Mutations in a minibinder designed against mitochondrial glutaredoxin-related protein 5

The starting design is an 84-residue helical minibinder that lays its third and fourth helices against mitochondrial glutaredoxin-related protein 5 from Rhabditida. None of these binders has been made or assayed; all structures and binding effects are computed.

Target sequence: MLRILQRQLISTSRLCSTAAPTLSSELRSKIDKMVKSDDVVVFMKGTQQEPMCGFSRNVKLVLDFHNVKFNDYNVLEDAELREGIKLYSDWPTIPQVYVKGEFVGGCDIMVQMHKDGEISDFFDSKGIPNKYGEKK

Starting design: MSERERMREFLARRNSPENLEEALELLEELIEEAKTEWARRYFREMLVVPRYFGPEESVELIREGIEEFLEEYPEEFERAEENQ

Co-folded model of the target and the binder:
Amino acid sequence: MLRILQRQLISTSRLCSTAAPTLSSELRSKIDKMVKSDDVVVFMKGTQQEPMCGFSRNVKLVLDFHNVKFNDYNVLEDAELREGIKLYSDWPTIPQVYVKGEFVGGCDIMVQMHKDGEISDFFDSKGIPNKYGEKK
Amino acid sequence: MSERERMREFLARRNSPENLEEALELLEELIEEAKTEWARRYFREMLVVPRYFGPEESVELIREGIEEFLEEYPEEFERAEENQ
């Protein structure tokens, strides 16, 4: 019985691939390395030099305003990464901001923190240089 | 004309600041018709945009977000026209 059920799942793999998307261990390990590649990592559409959507551009603008350096990954160049990062964070939108390997949020969170004046204290608490941080 | 094409036409004809109310109504329709919780979470994130941005920028961001979702997940909203 279990072998028959397993064979049915294999024979309907086209349906299973769409019904139960999962993050492979290989892709998870790759993303683990990417989120730890710098203190601040942003998965975005385009690059920080040329953002290709309004949400990505606004995250870049907030971080640049506060002189927060970050490493960016352009998900438009890698469809597997684009889907994988959403599964990794359990967050359906791009951009995504990671600080010290931890998912912080997307555009709405970064803009909210900026408007509430919380950016400097947040990055100071993580030991990350920013415009109003430890030195002027 | 498919539901997706009608939505693109709707957005293309309404790019003024006064379209925010229509953009929010469209988002609520998309949430109601979504097949997956993933899609509903996506569009709920779009609903909060006007909390942080002015009306003109909010319309632009919401429109961009909807267009990008439909391009990436076109099958999500093919309920009536999914027979094609």

On binder helix 3, Trp38, Arg41, Tyr42 and Glu45 cover the target loop from Asp90 to Thr93, while Met46 and Val49 rest on target Phe55. Binder Tyr52 and Phe53 meet target Val111. Helix 4 crosses target Cys53 to Phe55, then presents Glu68 to target Lys45 and Glu72 to target Arg82 and Lys86. Each mutant is compared with its parent sequence, the best design up to that point, and every mutation is in the binder.

1. Predicted affinity (Gly65 to Tyr): a decline from the parent sequence. Gly65, in helix 4, has no stable contact with the target, and the mutant cannot be placed reliably. A large ring may not fit where the helix previously had no side chain.

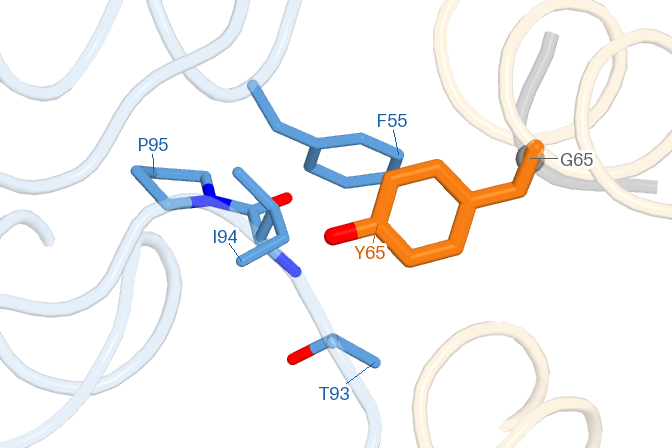
Gly65 to Tyr overlaid on the parent pose near target Phe55, Thr93 and Pro95, with the old residue gray, the new one orange and target residues blue. Throughout, dashed lines are the polar contacts of just the one model drawn; a bond that most other predictions lack is treated as absent in the text.

2. Carrying Glu72 to Gln, the design is predicted to bind more weakly than the parent sequence. Glu72 forms salt bridges from helix 4 to target Arg82 and Lys86, though it also lies near target Glu83. The mutant's pose is uncertain, but since glutamine is similar in size and neutral, the charge appears to be worth more than the repulsion it incurs.

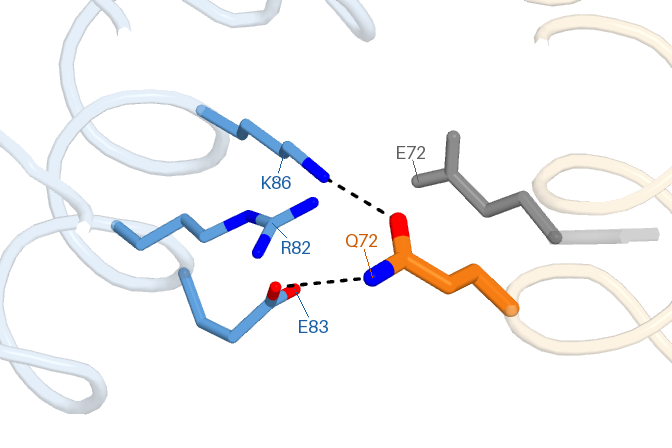
Glu72 to Gln beside target Arg82, Glu83 and Lys86.

3. Where Trp38 to Tyr, Glu57 to Asn, Glu72 to Val and Tyr73 to Phe are made, predicted affinity falls sharply. In the parent, Trp38 lies against target Lys86 and Asp90 to Pro92, Glu57 hydrogen-bonds to target Asn58, and Tyr73 to target Glu83 and Lys86. Valine cannot form salt bridges, and phenylalanine lacks tyrosine's hydroxyl. No dependable pose emerges, and the four effects cannot be separated.

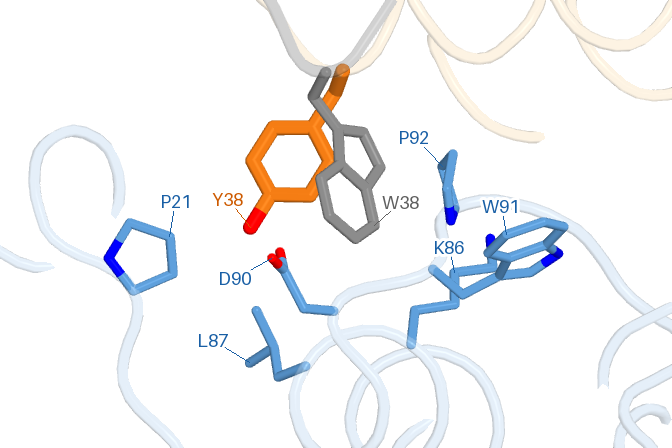
Trp38 to Tyr overlaid on the parent pose, with target Lys86, Asp90, Trp91 and Pro92.

4. Computed affinity (Arg41 to Ala): lower than that of the parent sequence. Arg41 pairs with the charge of target Asp90, hydrogen-bonds to its backbone and leans on target Pro92. Alanine can supply neither polar interaction, a likely cause of the decline, although the mutant's placement is unresolved.

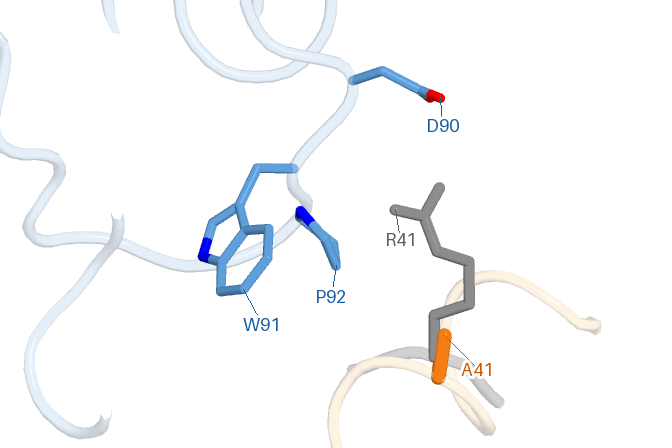
Arg41 to Ala overlaid on the parent pose, with target Asp90, Trp91 and Pro92.

5. Carrying Glu68 to Asp, the design is expected to bind far more strongly than the parent sequence. The salt bridge to target Lys45 persists with a side chain one methylene shorter, and binder Arg51 gains a backbone hydrogen bond with target Lys115. The shorter acid may let the binder settle more comfortably, though the contacts hardly explain so large a gain. Asp68 is carried forward in the new parent sequence.

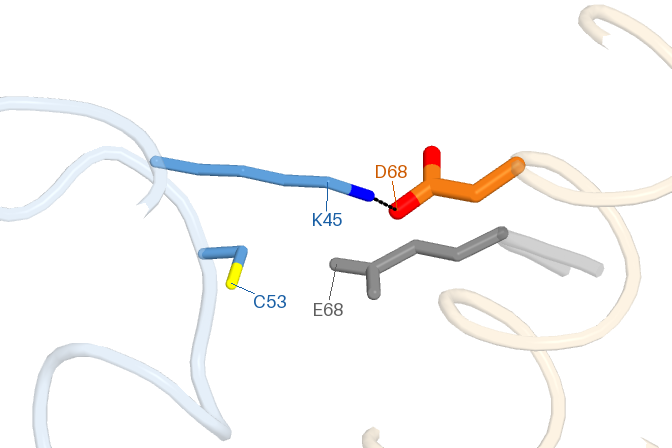
Glu68 to Asp beside target Lys45 and Cys53.

6. Where Trp38 to Arg, Tyr52 to Leu, Phe53 to Ser and Tyr73 to Met are made, modelled affinity drops steeply. Arg38 still meets target Pro92 but brings a like charge near target Lys86. Leu52 retains only target Val111 from the tyrosine's broad patch, and Ser53 and Met73 disengage. The binder shifts, and Arg41 loses its hydrogen bond to target Asp90. Removing so much aromatic surface plausibly loosens both ends of the interface.

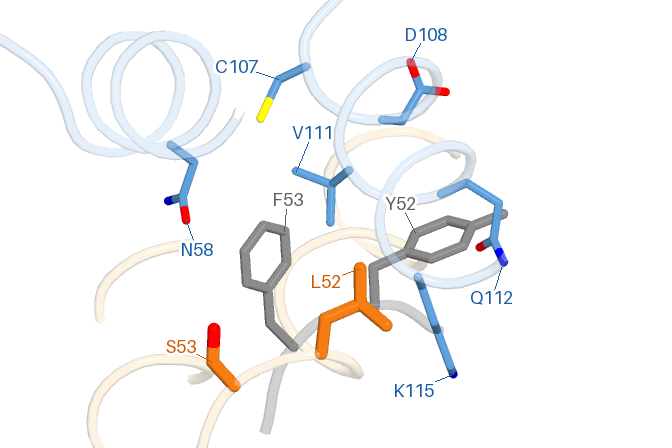
Tyr52 to Leu and Phe53 to Ser, with target Asn58, Cys107, Val111 and Gln112.

7. Predicted affinity (Glu45 to Tyr, Glu64 to Asp, Glu72 to Lys and Glu75 to Tyr): a large decline from the parent sequence. Glu45 normally touches target Trp91 and Thr93, Glu64 bonds to the backbone of target Gly54, and Glu75 has no lasting partner. The mutant has no trustworthy pose. Lys72 would be expected to repel target Arg82 and Lys86, but its effect is not isolated.

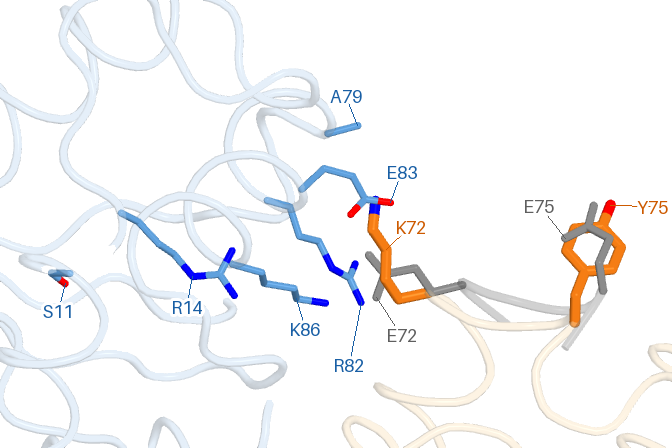
Glu72 to Lys and Glu75 to Tyr, with target Arg82, Glu83 and Lys86.

8. Carrying Trp38 to Gln, Tyr52 to Asn, Tyr73 to Phe and Glu82 to Ala, the design is computed to be a weaker binder than the parent sequence. Gln38 keeps only target Pro92, and Phe73 merely grazes target Lys86, without the former hydrogen bonds. Asn52 stays against target Val111, Gln112 and Lys115, while binder position 82 remains out of contact. The losses at 38 and 73 may outweigh a new salt bridge from Glu72 to target Lys45.

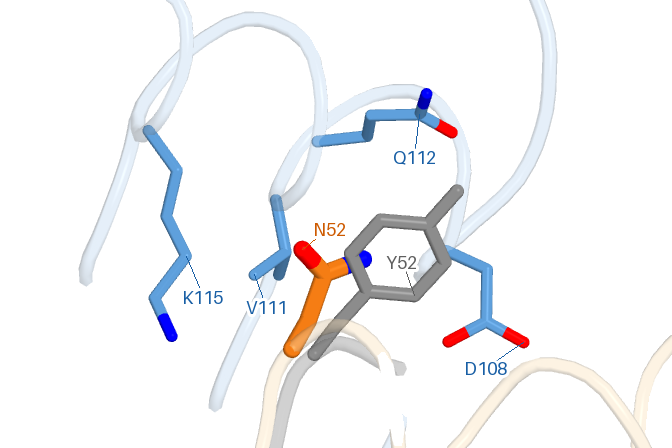
Tyr52 to Asn beside target Asp108, Val111, Gln112 and Lys115.

9. Where Trp38 to Arg is made alone, predicted affinity falls greatly. Arginine forms a salt bridge with target Glu83 but gives up the indole's packing against target Lys86, Asp90, Trp91 and Pro92. Binder Glu45 also leaves target Thr93, and Glu57 loses its bond to target Asn58. An ion pair seems a poor substitute for a broad ring here, and this mutation could by itself account for mutant 6.

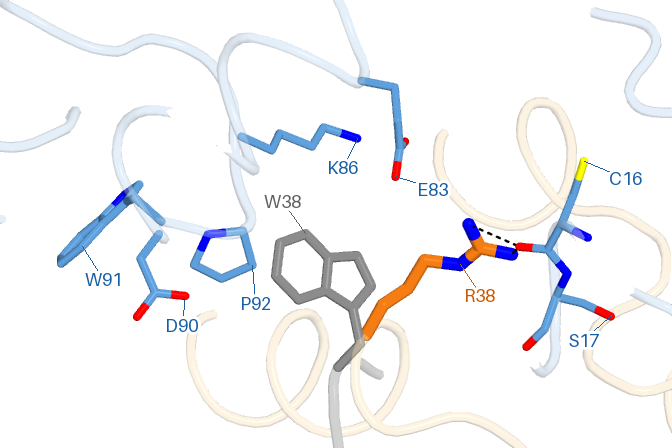
Trp38 to Arg, with target Glu83, Lys86, Asp90, Trp91 and Pro92.

10. Modelled affinity (Glu3 to Met): far below that of the parent sequence. Neither residue engages the target from this site in helix 1, yet the pose moves. Binder Met46 leaves target Phe55 and hydrogen bonds to target Lys115 and Glu83 disappear, while Trp38 gains target Leu87 and Glu72 gains target Lys45. The contacts do not explain why a remote mutation does this.

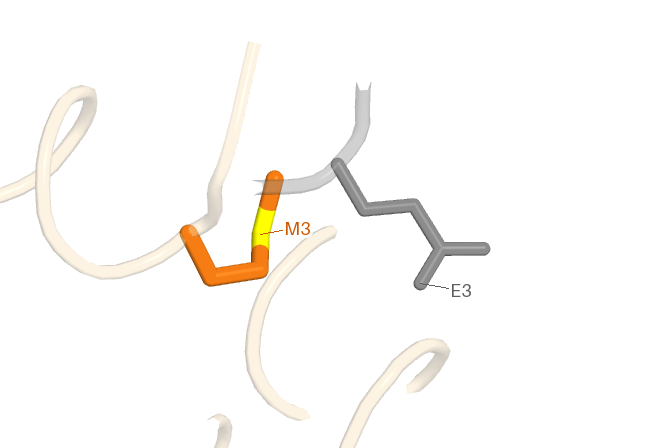
Glu3 to Met with the parent binder overlaid on the new pose and no target residue near enough to draw.

11. Carrying Arg41 to Phe, Glu45 to Arg, Phe53 to Ser and Leu61 to Thr, the design is predicted to bind much more weakly than the parent sequence. Phe41 cannot pair with target Asp90, and small polar residues replace those covering target Val111 and Phe55. Arg45 might in principle attract target Asp108, but with the other mutations present and no reliable pose, that remains untested.

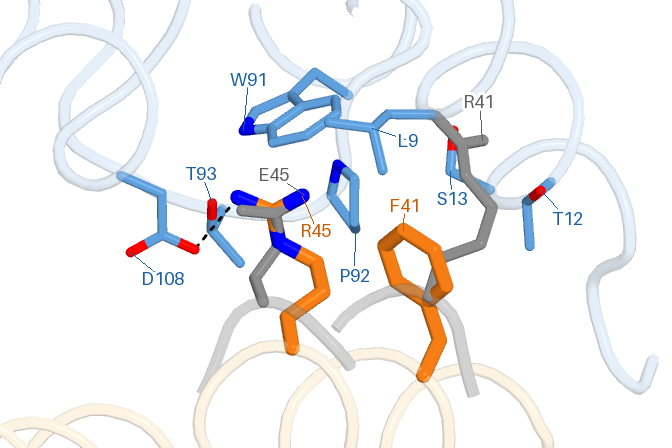
Arg41 to Phe and Glu45 to Arg, with target Trp91, Pro92, Thr93 and Asp108.

12. Where Met46 to Ala is made, computed affinity drops sharply. Methionine reaches from helix 3 to target Phe55, and alanine falls short. Binder Arg41 also loses its salt bridge to target Asp90 and Arg51 its bond with target Lys115, although Glu45 gains a hydrogen bond to target Thr93. The long nonpolar side chain may help seat the whole helix.

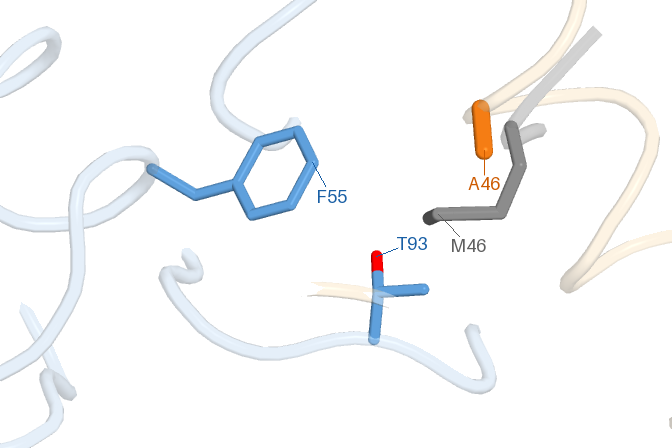
Met46 to Ala beside target Phe55 and Thr93.

13. Expected affinity (Trp38 to Tyr, Val59 to Glu, Gly65 to Val and Glu72 to Asp): a steep decline from the parent sequence. Val59 has no regular target contact, whereas Gly65 just brushes target Phe55. A smaller ring at 38, crowding at 65 and shorter reach at 72 could each contribute, but the complex is too uncertain to distinguish them.

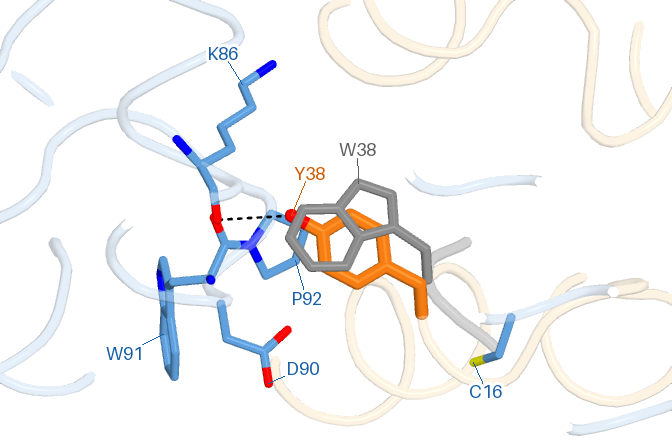
Trp38 to Tyr, with target Lys86, Asp90, Trp91 and Pro92.

14. Carrying Arg14 to Glu, the design is modelled as a weaker binder than the parent sequence. This helix 1 position touches the target in neither form. Elsewhere, Met46 leaves target Phe55 and Tyr52 loses its bond to target Gln112, while new polar contacts form with target Lys45, Pro92 and Thr93. The charge reversal presumably acts indirectly; these mixed changes give no clear cause.

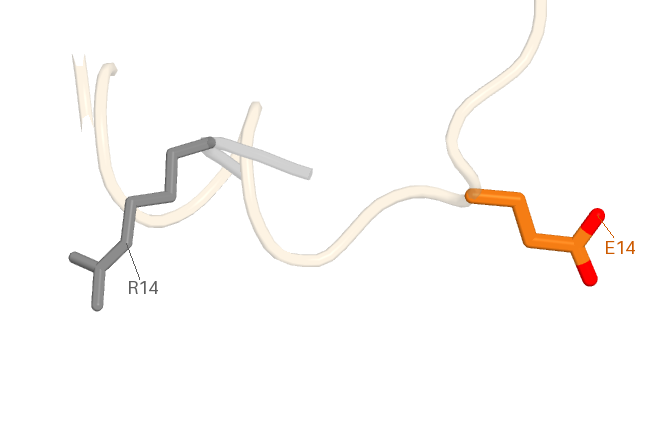
Arg14 to Glu with the parent binder overlaid on the new pose and no target residue within drawing range.

15. Where Glu45 to Asp is made, predicted affinity falls a long way. Aspartate loses the contacts with target Trp91 and Thr93 yet stays near the like charge of target Asp108. The same shortening that helps at position 68 appears here to remove useful packing and leave the repulsion.

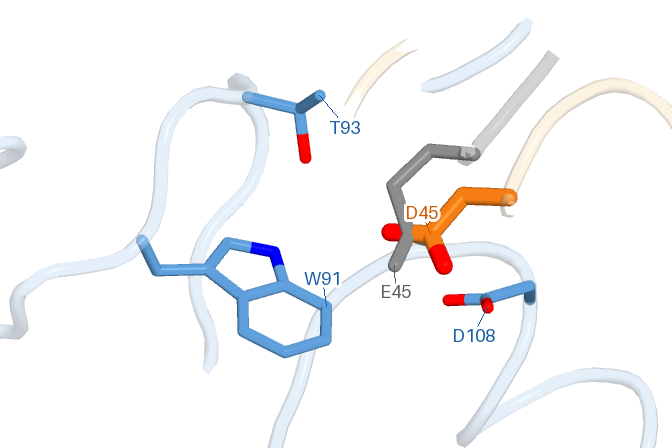
Glu45 to Asp beside target Trp91, Thr93 and Asp108.

16. Computed affinity (Asn19 to Thr, Trp38 to Arg, Pro50 to Phe and Tyr52 to Phe): much lower than that of the parent sequence. Asn19 and Pro50 make no consistent target contact, and Phe52 lacks a hydroxyl to offer target Gln112. No credible pose is found. Arg38 is damaging alone in mutant 9, so little can be inferred about the other three.

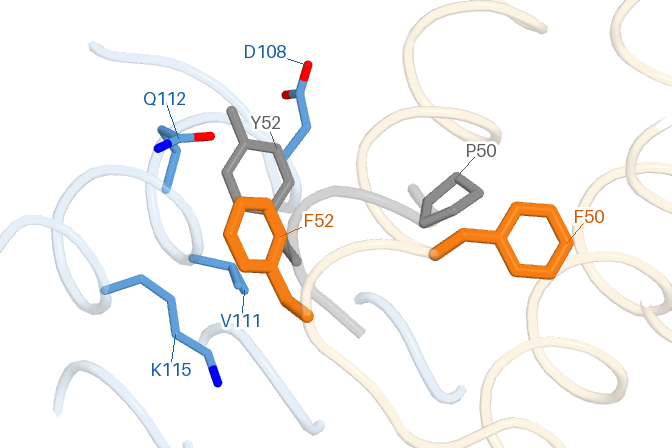
Tyr52 to Phe and Pro50 to Phe, with target Asp108, Val111, Gln112 and Lys115.

17. Carrying Glu5 to Arg, Tyr42 to Val, Tyr52 to Leu and Tyr73 to His, the design is predicted to bind more strongly than the parent sequence. Val42 still covers target Pro92 and Thr93, and Leu52 target Asp108, Val111 and Gln112, suggesting that aliphatic side chains suffice at both sites. His73 only skims target Glu83 and Lys86, and position 5 stays off the interface. Glu72 adds a salt bridge to target Lys45, while Glu45 parts from target Thr93, Met46 from target Phe55 and Arg51 from target Lys115. The contacts do not readily explain the gain, and no single mutation can be credited. All four enter the parent sequence.

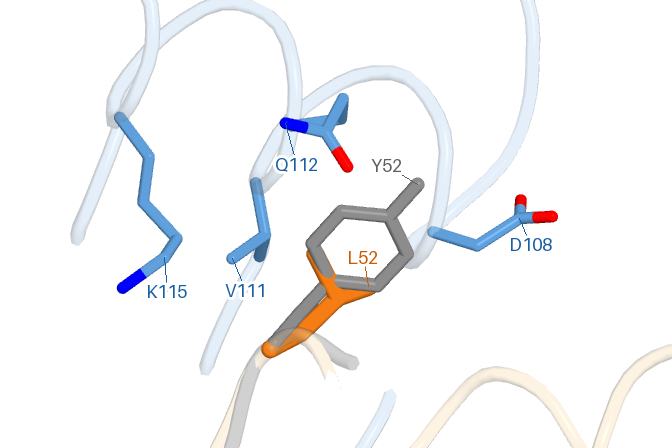
Tyr52 to Leu beside target Asp108, Val111, Gln112 and Lys115.

18. Where Trp38 to Arg is made in this new parent sequence, expected affinity drops steeply. The indole that lies on target Lys86 and the adjoining loop is gone, and the binder can no longer be positioned with confidence. As in mutant 9, a flexible cation seems ill suited to this surface.

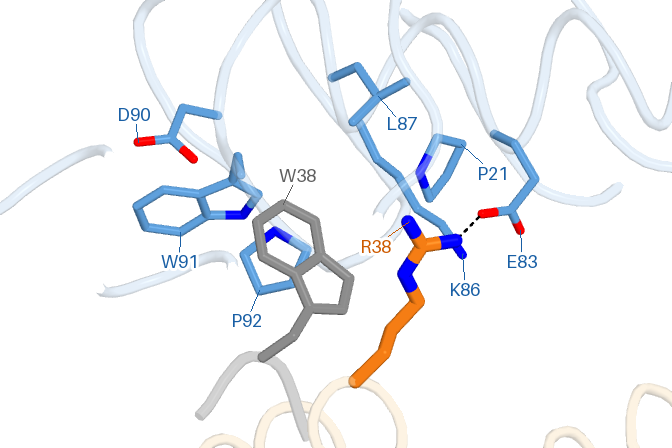
Trp38 to Arg, with target Glu83, Lys86, Leu87, Asp90, Trp91 and Pro92.

The best design overall is mutant 17, which combines Glu68 to Asp with Glu5 to Arg, Tyr42 to Val, Tyr52 to Leu and Tyr73 to His. Its interface is modelled with confidence, and its predicted binding is far better than that of the starting design.

Final sequence: MSERRRMREFLARRNSPENLEEALELLEELIEEAKTEWARRVFREMLVVPRLFGPEESVELIREGIEDFLEEHPEEFERAEENQ

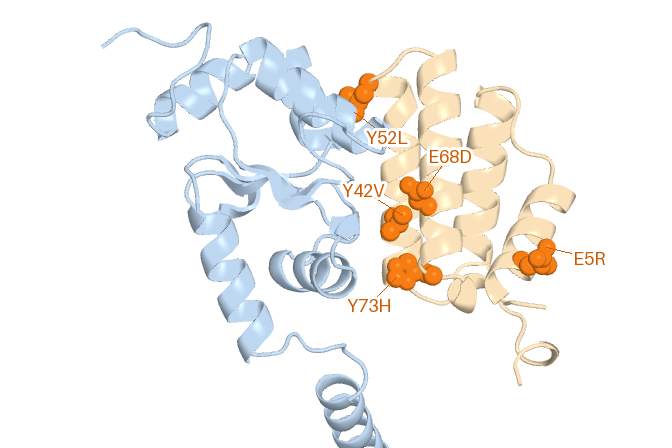
The whole final complex, with the target pale blue, the binder pale orange and the side chains that differ from the start as orange spheres.

Against this target, the predictions favor a binder that covers the target's Asp90 to Thr93 loop with tryptophan at 38, arginine at 41 and a side chain with glutamate's reach at 45. They also favor acids on helix 4: a short aspartate at 68 for target Lys45, and glutamate at 72 for target Lys45, Arg82 and Lys86. Valine at 42 and leucine at 52 provide adequate packing, at least in the combination tried. Nonpolar Val49 and Leu61 cover target Phe55, Phe53 covers target Val111, and Glu57 and Glu64 bond to target Asn58 and Gly54, though none of these five is varied alone.

The predictions disfavor arginine at 38, alanine at 41, aspartate at 45, a bulky ring at 65 and loss of the negative charge at 72. They also favor keeping Met46 over alanine, even though its contact with target Phe55 is absent from the final model. Positions away from the interface need care too, since single mutations at 3 and 14 both lower predicted affinity.